# Side-chain changes in an antibody Fv modeled against a bacterial glutaredoxin

The surface covered by this antibody Fv was a largely helical face of glutaredoxin from Gammaproteobacteria bacterium, mixing hydrophobic side chains with polar and charged ones. All structures and all shifts in binding described here came from computation, not from measurement.

Target sequence: MQTKFKVVVYGTKWCIYCIAARRLLKNKKIKYENIIVSNANKRKELELLSGGKTVPQIFINSKPIGGFDQLLSLEENGFLESMLEKS

Starting Fv: VH: EVQLVESGGGLVQPGGSLRLSCAASGFPLKIRSIHWVRQAPGKGLEWVAYINPYYGFTSYADSVKGRFTISADTSKNTAYLQMNSLRAEDTAVYYCARLSFSPDKKESGSYWGQGTLVTVSS VL: DIQMTQSPSSLSASVGDRVTITCRASQSIGNFVAWYQQKPGKAPKLLIYSASKLVSGVPSRFSGSRSGTDFTLTISSLQPEDFATYYCQQYFSTRLTFGQGTKVEIK

Predicted complex (target, then binder):
């Protein structure tokens, strides 16, 4: 999970929660890497790395935070910006 | 002053429908999320549904998914819970709540209505 | 979904007792835990957020702590007005979950 971006979103192009996650990050002007999970082997790899079975899966500072439900909770509770400032 | 007022509870037969309202005042609903949380008589709190009107995002507890629909009319500053195919186990006091917990030690945004009772009985 | 396993389900205590209530999360959730007090016929009242942060106006005899996925609410010296039901709640996700509740009764 090495990347030049503090935020990485794994998902698909058209999943509604993937679209919502990308919209949230764009609205907050947060740079992120978007990675499309294209096959079943890549989805299994993501499940092992993230601990989650669904898309999107979001990583901040190389740590899995979960899906859109978790990202939205971070934003609504004012933690998203402080997490990005760690490091 | 932030205030949430639920209405629309009542007695309904199994299989029936009911719509609950949550009138919000003191803040614009369009920039805040609303939860519905219920409590059966003598039981604990159970989360039911969530809406974020800004992102158009909703989610539901598995126990109500497919039967309940949360919505918001931001022009009326009101959230709704449409409850269909009601069952006896849906009998509860239903609260709407605005829940936001700040990391900077400001007063919490934990605001609850008074609750509205829904009784599902033959 | 994230399970919050709260214990005990009830306890009996006297005024002045130290009371400890525990919740365990089914996964790592950081400090995203709130504690509520609820009295009969009333909506829940927030006591603690962020696992350990006391809400303004809540008496200092209430405190919260975290050890890994274990969270604790402590009342250092129980008062007559503290006989109520207490709930933990995670907000790591917008899909909230509550503990089963702990009823604190007069011994």
């Amino acid at each position: 999970m090495q990347t030049k971006f503090k935020v990485v979103v794994y998902g698909t192009k058209w999943c509604i929660y993937c679209i919502a996650a990308r919209r949230l990050l764009k609205n907050k002007k947060i740079k992120y890497e978007n990675i499309i999970v294209s096959n079943a082997n890549k989805r299994k790899e993501l499940e092992l790395l993230s601990g989650g079975k669904t898309v999107p899966q979001i990583f901040i500072n190389s740590k899995p935070i979960g899906g859109f439900d978790q990202l939205l909770s971070l934003e609504e509770n004012g933690f998203l910006e402080s997490m990005l400032e760690k490091s | 002053e932030v205030q949430l007022v639920e209405s629309g509870g009542g007695l309904v037969q199994p299989g029936g429908s009911l719509r609950l309202s949550c009138a919000a005042s003191g803040f614009p609903l369009k920039i805040r999320s609303i939860h519905w949380v219920r409590q059966a008589p003598g039981k604990g709190l159970e989360w039911v549904a969530y809406i974020n009107p800004y992102y158009g995002f909703t989610s539901y507890a598995d126990s109500v998914k497919g039967r309940f629909t949360i919505s918001a009319d931001t022009s009326k500053n009101t959230a709704y819970l449409q409850m269909n195919s009601l069952r006896a186990e849906d009998t509860a006091v239903y609260y709407c709540a605005r829940l936001s917990f700040s990391p900077d030690k400001k007063e919490s945004g934990s605001y609850w209505g008074q609750g509205t009772l829904v009784t599902v009985s033959s | 979904d994230i399970q919050m396993t709260q214990s005990p389900s009830s306890l009996s205590a006297s005024v002045g007792d130290r009371v400890t209530i525990t919740c365990r999360a089914s996964q790592s959730i950081g400090n995203f835990v709130a504690w509520y007090q609820q009295k009969p016929g009333k909506a829940p009242k927030l006591l603690i957020y962020s696992a350990s942060k006391l809400v303004s106006g809540v008496p200092s005899r209430f405190s919260g702590s975290r050890s890994g996925t274990d969270f604790t609410l402590t009342i250092s010296s129980l008062q007559p007005e503290d006989f109520a039901t207490y709930y933990c709640q995670q907000y790591f996700s917008t899909r909230l979950t509550f503990g089963q509740g702990t009823k604190v009764e007069i011994k």

Binder residues carry the prefix H: (heavy chain) or L: (light chain), and unprefixed residues belong to the target. Numbering runs sequentially along each chain. Each mutant was built on, and compared with, the best design so far, called the template.

## The light chain at Phe79 and CDR-H2 at Tyr17

L:F32A shortened a CDR-L1 residue that had rested against Leu74 and Phe79. Modeling suggested that the binder gained affinity, and the mutant became the template. The alanine touched only Phe79, which L:Tyr91 now reached and H:Pro103 no longer did. Removing the ring may have let the light chain settle more comfortably around Phe79.

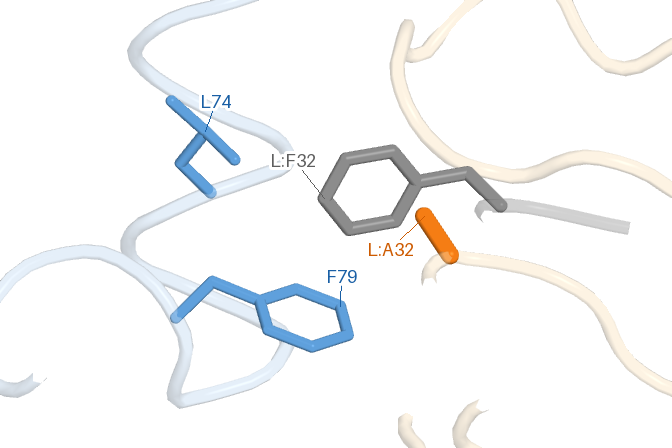
L:F32A beside Leu74 and Phe79, with the old side chain gray, the new one orange and target residues blue, as in all close-ups. Each close-up shows one of several predicted models, with close polar atoms joined by dashes; a bond that most other predictions lack is treated as absent in the text.

H:F57L replaced a CDR-H2 ring lying against Tyr17, Phe68, Asp69 and Leu72. With this change, binding would probably be severely compromised. Leucine kept the hydrophobic partners but missed Asp69, and L:Thr94 lost its backbone-to-backbone hydrogen bond with that residue. A broad, flat ring seemed to fill this site better than a branched chain.

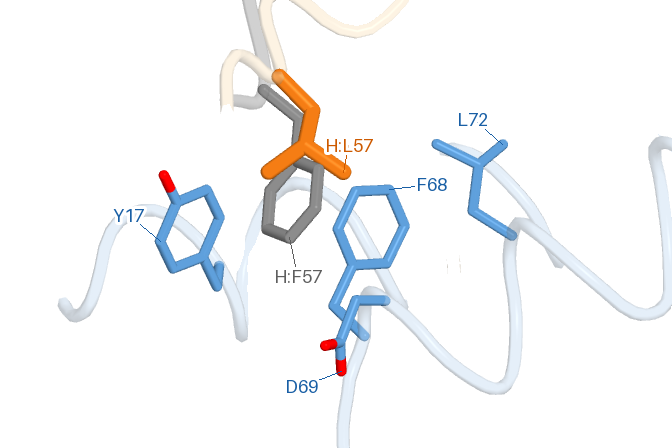
H:F57L with Tyr17, Phe68, Asp69 and Leu72.

H:F57Y added a hydroxyl to the same ring and was paired with L:Y91W in CDR-L3, where the tyrosine had contacted Asn77 and Phe79 and hydrogen-bonded to Ser73 through its backbone. Engagement was predicted to be impaired. H:Tyr57 kept its packing and added a hydrogen bond to Asp69, but both L:Trp91 and L:Ala32 were out of contact with Phe79. The bulky indole may have disturbed that corner, although this mutant alone could not separate the changes.

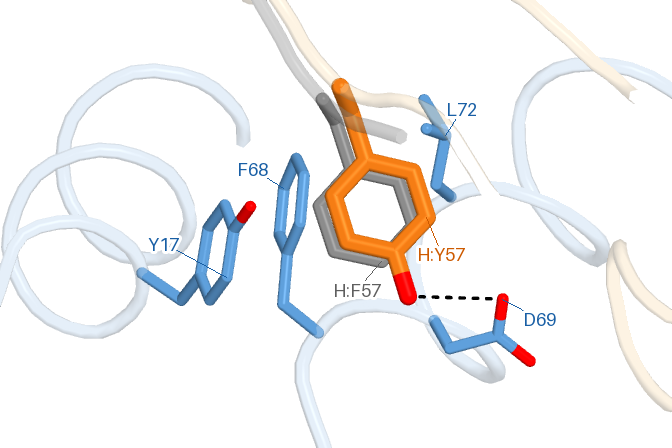
H:F57Y, one of the paired changes, with Tyr17, Phe68, Asp69 and Leu72.

## Arg23 and the CDR3 loops

H:Y54D was combined with H:F101L. H:Tyr54 had packed against Arg23, bonded to it through the backbone and hydrogen-bonded to Asn27, while H:Phe101 in CDR-H3 had made a backbone hydrogen bond to Asn77. This mutant looked like a better binder in the model and became the template. The aspartate gave up Asn27 but formed a salt bridge with Arg23, H:Leu101 kept the backbone bond, and L:Ser50 reached Phe79. Charge pairing was a plausible source of the gain, but neither change was tested alone.

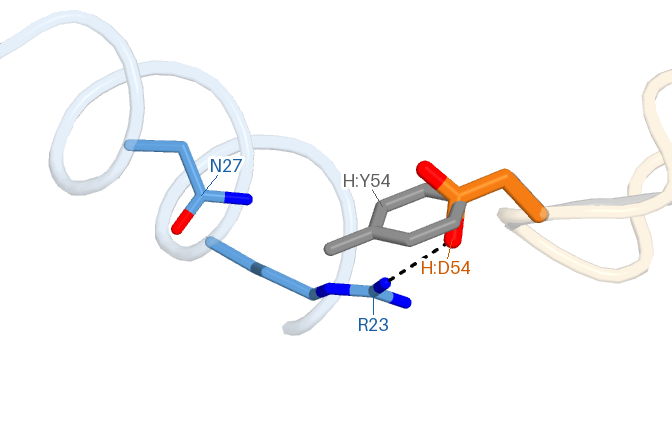
H:Y54D, one of the paired changes, with Arg23 and Asn27.

H:S100R and L:S93H enlarged two serines, the first touching Glu76 and the second packing against and hydrogen-bonding to Gln70. Modeling indicated a large loss of affinity. The arginine bonded to the backbone of Glu76 without forming a salt bridge, and the histidine touched Asp69 and Gln70 without a hydrogen bond. L:Phe92 lost Ile65 and Leu74, suggesting that added bulk at one or both sites had shifted CDR-L3.

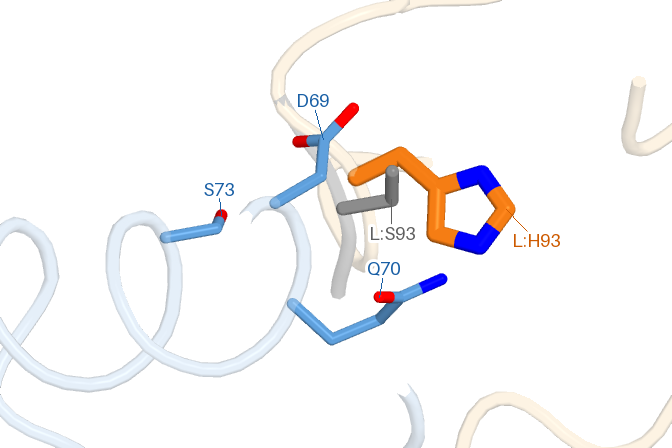
L:S93H, one of the paired changes, with Asp69, Gln70 and Ser73.

## The surface from Phe68 to Asn77

H:F57Y was next made alone, at the ring contacting Tyr17, Phe68, Asp69 and Leu72. Binding would probably be untouched by this change, and the template stayed as it was. The packing survived, and the new hydrogen bond to Asp69 brought no evident benefit, perhaps because it only replaced bonds to water. This pointed to L:Y91W as the likelier liability in the earlier pair.

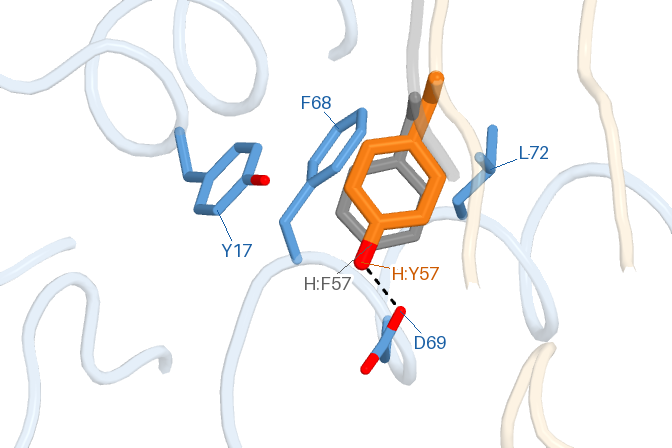
H:F57Y with Tyr17, Phe68, Asp69 and Leu72.

H:S33V removed a CDR-H1 hydroxyl that had hydrogen-bonded to Glu76, and the accompanying H:S102K lengthened a residue that only grazed Glu76, Asn77 and Gly78. With both changes, engagement was expected to be greatly impaired. Valine merely packed against Glu76, and lysine lay against Glu76 and Asn77 without a salt bridge. Depriving the carboxylate of a donor was probably costly, though the lysine may have contributed.

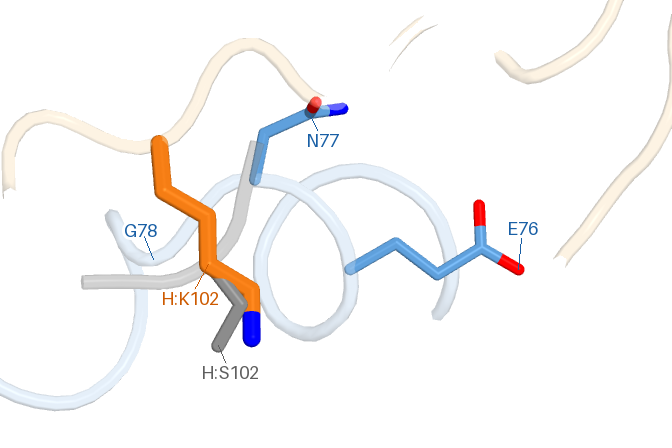
H:S102K, one of the paired changes, with Glu76, Asn77 and Gly78.

H:F57T and L:S93K together replaced the ring beside Tyr17, Phe68, Asp69 and Leu72 and the serine bonded to Gln70. The mutant looked like a far worse binder in the prediction. It could not be placed reliably on the target, so its contacts were unknown. Loss of the aromatic ring would fit the leucine result, but the two effects were not separable.

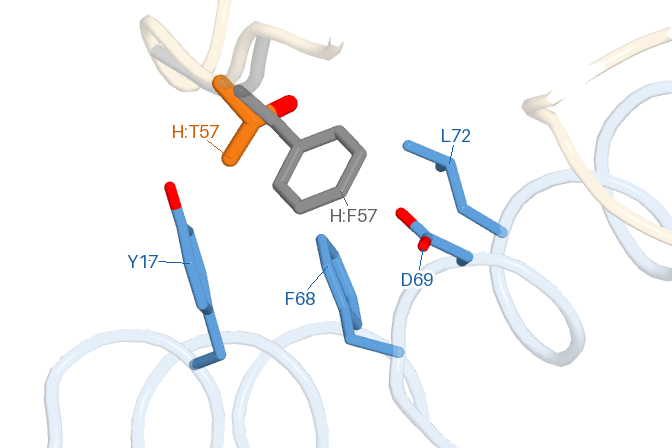
H:F57T near Tyr17, Phe68, Asp69 and Leu72, with the mutant superimposed on the template's pose.

## CDR-L3 beside Ile65 and Leu74

L:F92L altered a phenylalanine that had spanned Ile65, Gln70 and Leu74. According to the model, the binder lost affinity. Leucine only brushed Gln70 and Ser73, and L:Thr94 again lost its backbone-to-backbone bond with Asp69. The smaller side chain apparently could not reach the two hydrophobic residues.

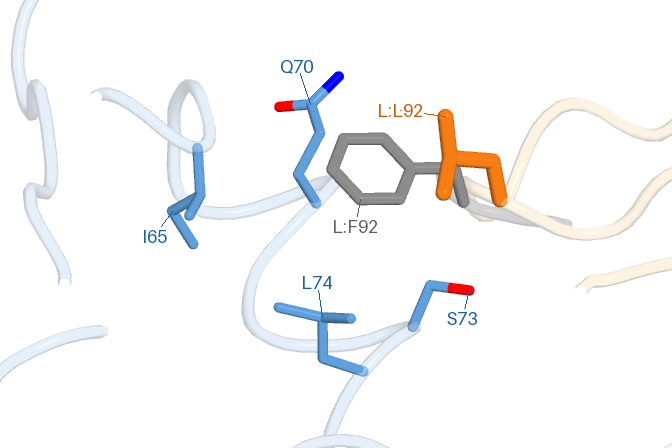
L:F92L with Ile65, Gln70, Ser73 and Leu74.

L:F92P put proline in place of the same ring over Ile65, Gln70 and Leu74. Were this change made, binding would probably be compromised. Proline likewise made only glancing contact with Gln70 and Ser73. L:Ser93 gained a backbone bond to Ser73, but H:Leu101 lost its bond to Asn77. The shared loss of Ile65 and Leu74 suggested that reach mattered here, with no need to invoke proline's rigidity.

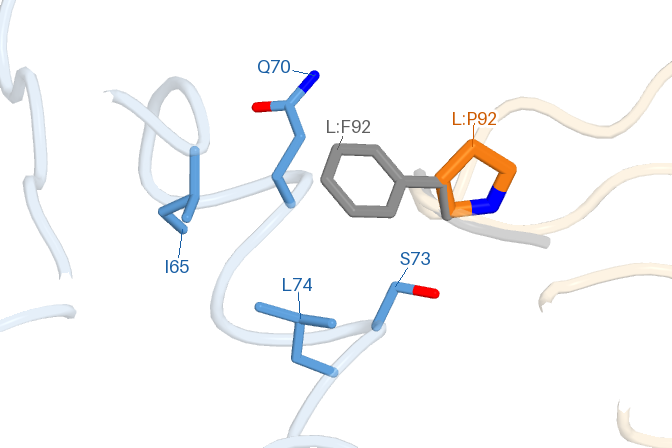
L:F92P with Ile65, Gln70, Ser73 and Leu74.

## The heavy chain around Leu72 and Glu76

H:Y55K exchanged a tyrosine nestled among Arg23, Leu24, Phe68 and Leu72 for lysine. Engagement was predicted to be strongly impaired. The lysine scarcely reached Leu72, and neighboring H:Asn52 and H:Phe57 also lost packing. A flexible cation was probably ill suited to a hydrophobic patch bordered by arginine.

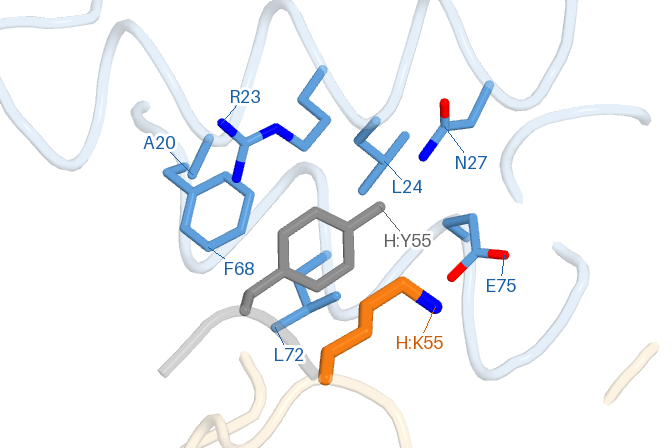
H:Y55K with surrounding residues including Arg23, Leu24, Phe68 and Leu72.

H:S33Y placed a large ring where serine had hydrogen-bonded to Glu76. The computed mutant looked like a much poorer binder than the template, and no dependable binding geometry emerged. Tyrosine has a hydroxyl too, but probably could not fit where H:Tyr50 and H:Asn52 also converged on Glu76.

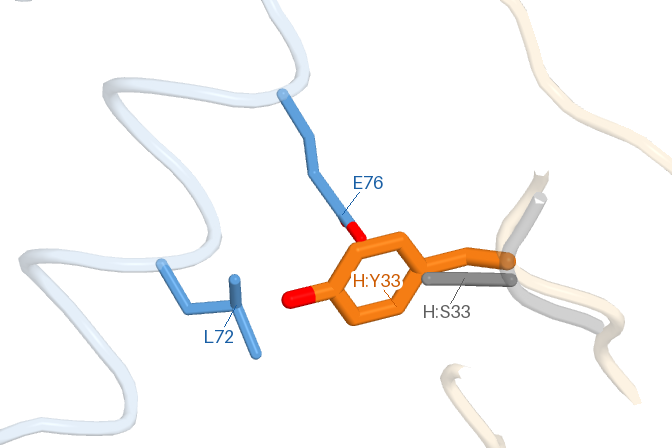
H:S33Y near Leu72 and Glu76, with the mutant overlaid on the template's pose.

## The Asn77 and Phe79 edge

H:L101I changed the branching of a residue whose backbone bonded to Asn77. Modeling suggested that the binder retained its affinity, and leucine was kept. The bond persisted, consistent with a contact that depended little on side-chain shape.

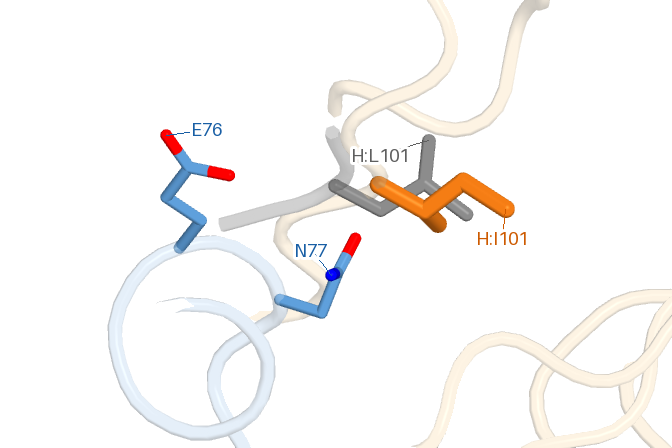
H:L101I with Glu76 and Asn77.

H:S100A and L:Y91F each removed a hydroxyl, from the serine touching Glu76 and from the tyrosine that contacted Asn77 and Phe79 and bonded to Ser73 through its backbone. Binding would probably be unaffected, and the pair was not carried forward. All these contacts remained, and L:Asn31 also reached Phe79. Neither hydroxyl appeared to be needed.

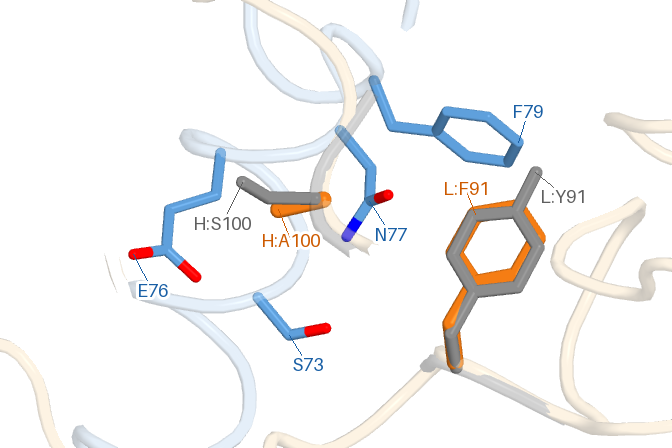
L:Y91F and H:S100A with Ser73, Glu76, Asn77 and Phe79.

L:G30I added a side chain at a CDR-L1 position that had made no consistent contact with the target. Engagement was predicted to be enhanced, and the mutant became the template. Isoleucine packed against Phe79, while L:Ser50 lost that contact. A branched hydrocarbon probably covered the aromatic ring better than the small polar serine had.

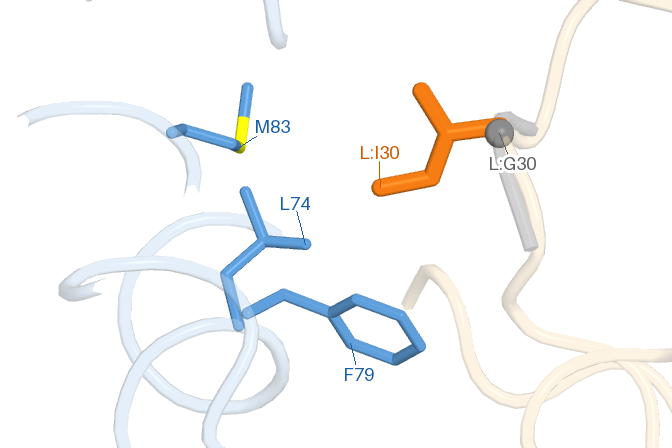
L:G30I with Leu74, Phe79 and Met83.

## CDR-L3 at Gln70

L:S93L replaced a serine that, in this template, packed against Gln70. The mutant looked like a worse binder in the model. Leucine still touched Gln70, but L:Phe92 lost Ile65 despite gaining a backbone bond to Ser73, and L:Thr94 lost Leu72 and its backbone-to-backbone bond with Asp69. As in the histidine-containing mutant, extra bulk seemed to displace the loop.

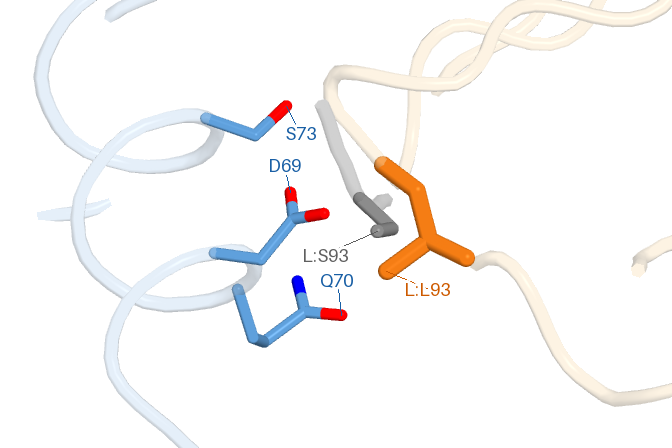
L:S93L with Asp69, Gln70 and Ser73.

## The complete interface

The best design overall carried L:F32A, H:Y54D, H:F101L and L:G30I. It was predicted to bind far better than the starting Fv, with a confidently modeled interface.

Final Fv: VH: EVQLVESGGGLVQPGGSLRLSCAASGFPLKIRSIHWVRQAPGKGLEWVAYINPDYGFTSYADSVKGRFTISADTSKNTAYLQMNSLRAEDTAVYYCARLSLSPDKKESGSYWGQGTLVTVSS VL: DIQMTQSPSSLSASVGDRVTITCRASQSIINAVAWYQQKPGKAPKLLIYSASKLVSGVPSRFSGSRSGTDFTLTISSLQPEDFATYYCQQYFSTRLTFGQGTKVEIK

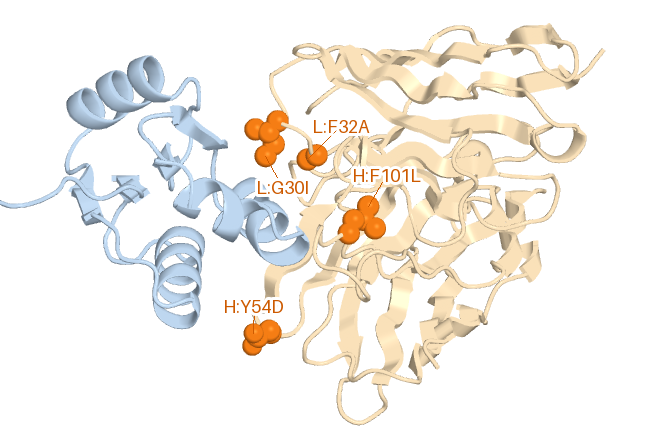
The final complex, with the target pale blue, the binder pale orange and side chains differing from the start shown as orange spheres.

The predictions favored aromatic rings at three positions: H:Tyr55 over Leu24, Phe68 and Leu72, phenylalanine or tyrosine at H:57 against Tyr17, Phe68 and Leu72, and L:Phe92 across Ile65 and Leu74. Phe79 was best served by isoleucine at L:30, a small residue at L:32, and tyrosine or phenylalanine at L:91.

Among polar contacts, they favored the small donor H:Ser33 alongside H:Tyr50 and H:Asn52 at Glu76, and an aspartate at H:54 facing Arg23, though its benefit was seen only together with H:F101L. H:101 bonded to Asn77 through its backbone and accepted leucine or isoleucine. The backbone-to-backbone bond between L:Thr94 and Asp69 was lost in every weaker mutant that could be placed, making it a useful sign of a well-seated CDR-L3.

The predictions argued against non-aromatic replacements for the three rings, against enlarging H:Ser33 or L:Ser93, and probably against tryptophan at L:91. Every mutant that introduced lysine or arginine was also predicted to bind far worse, even near acidic target residues, although most of these carried a second change.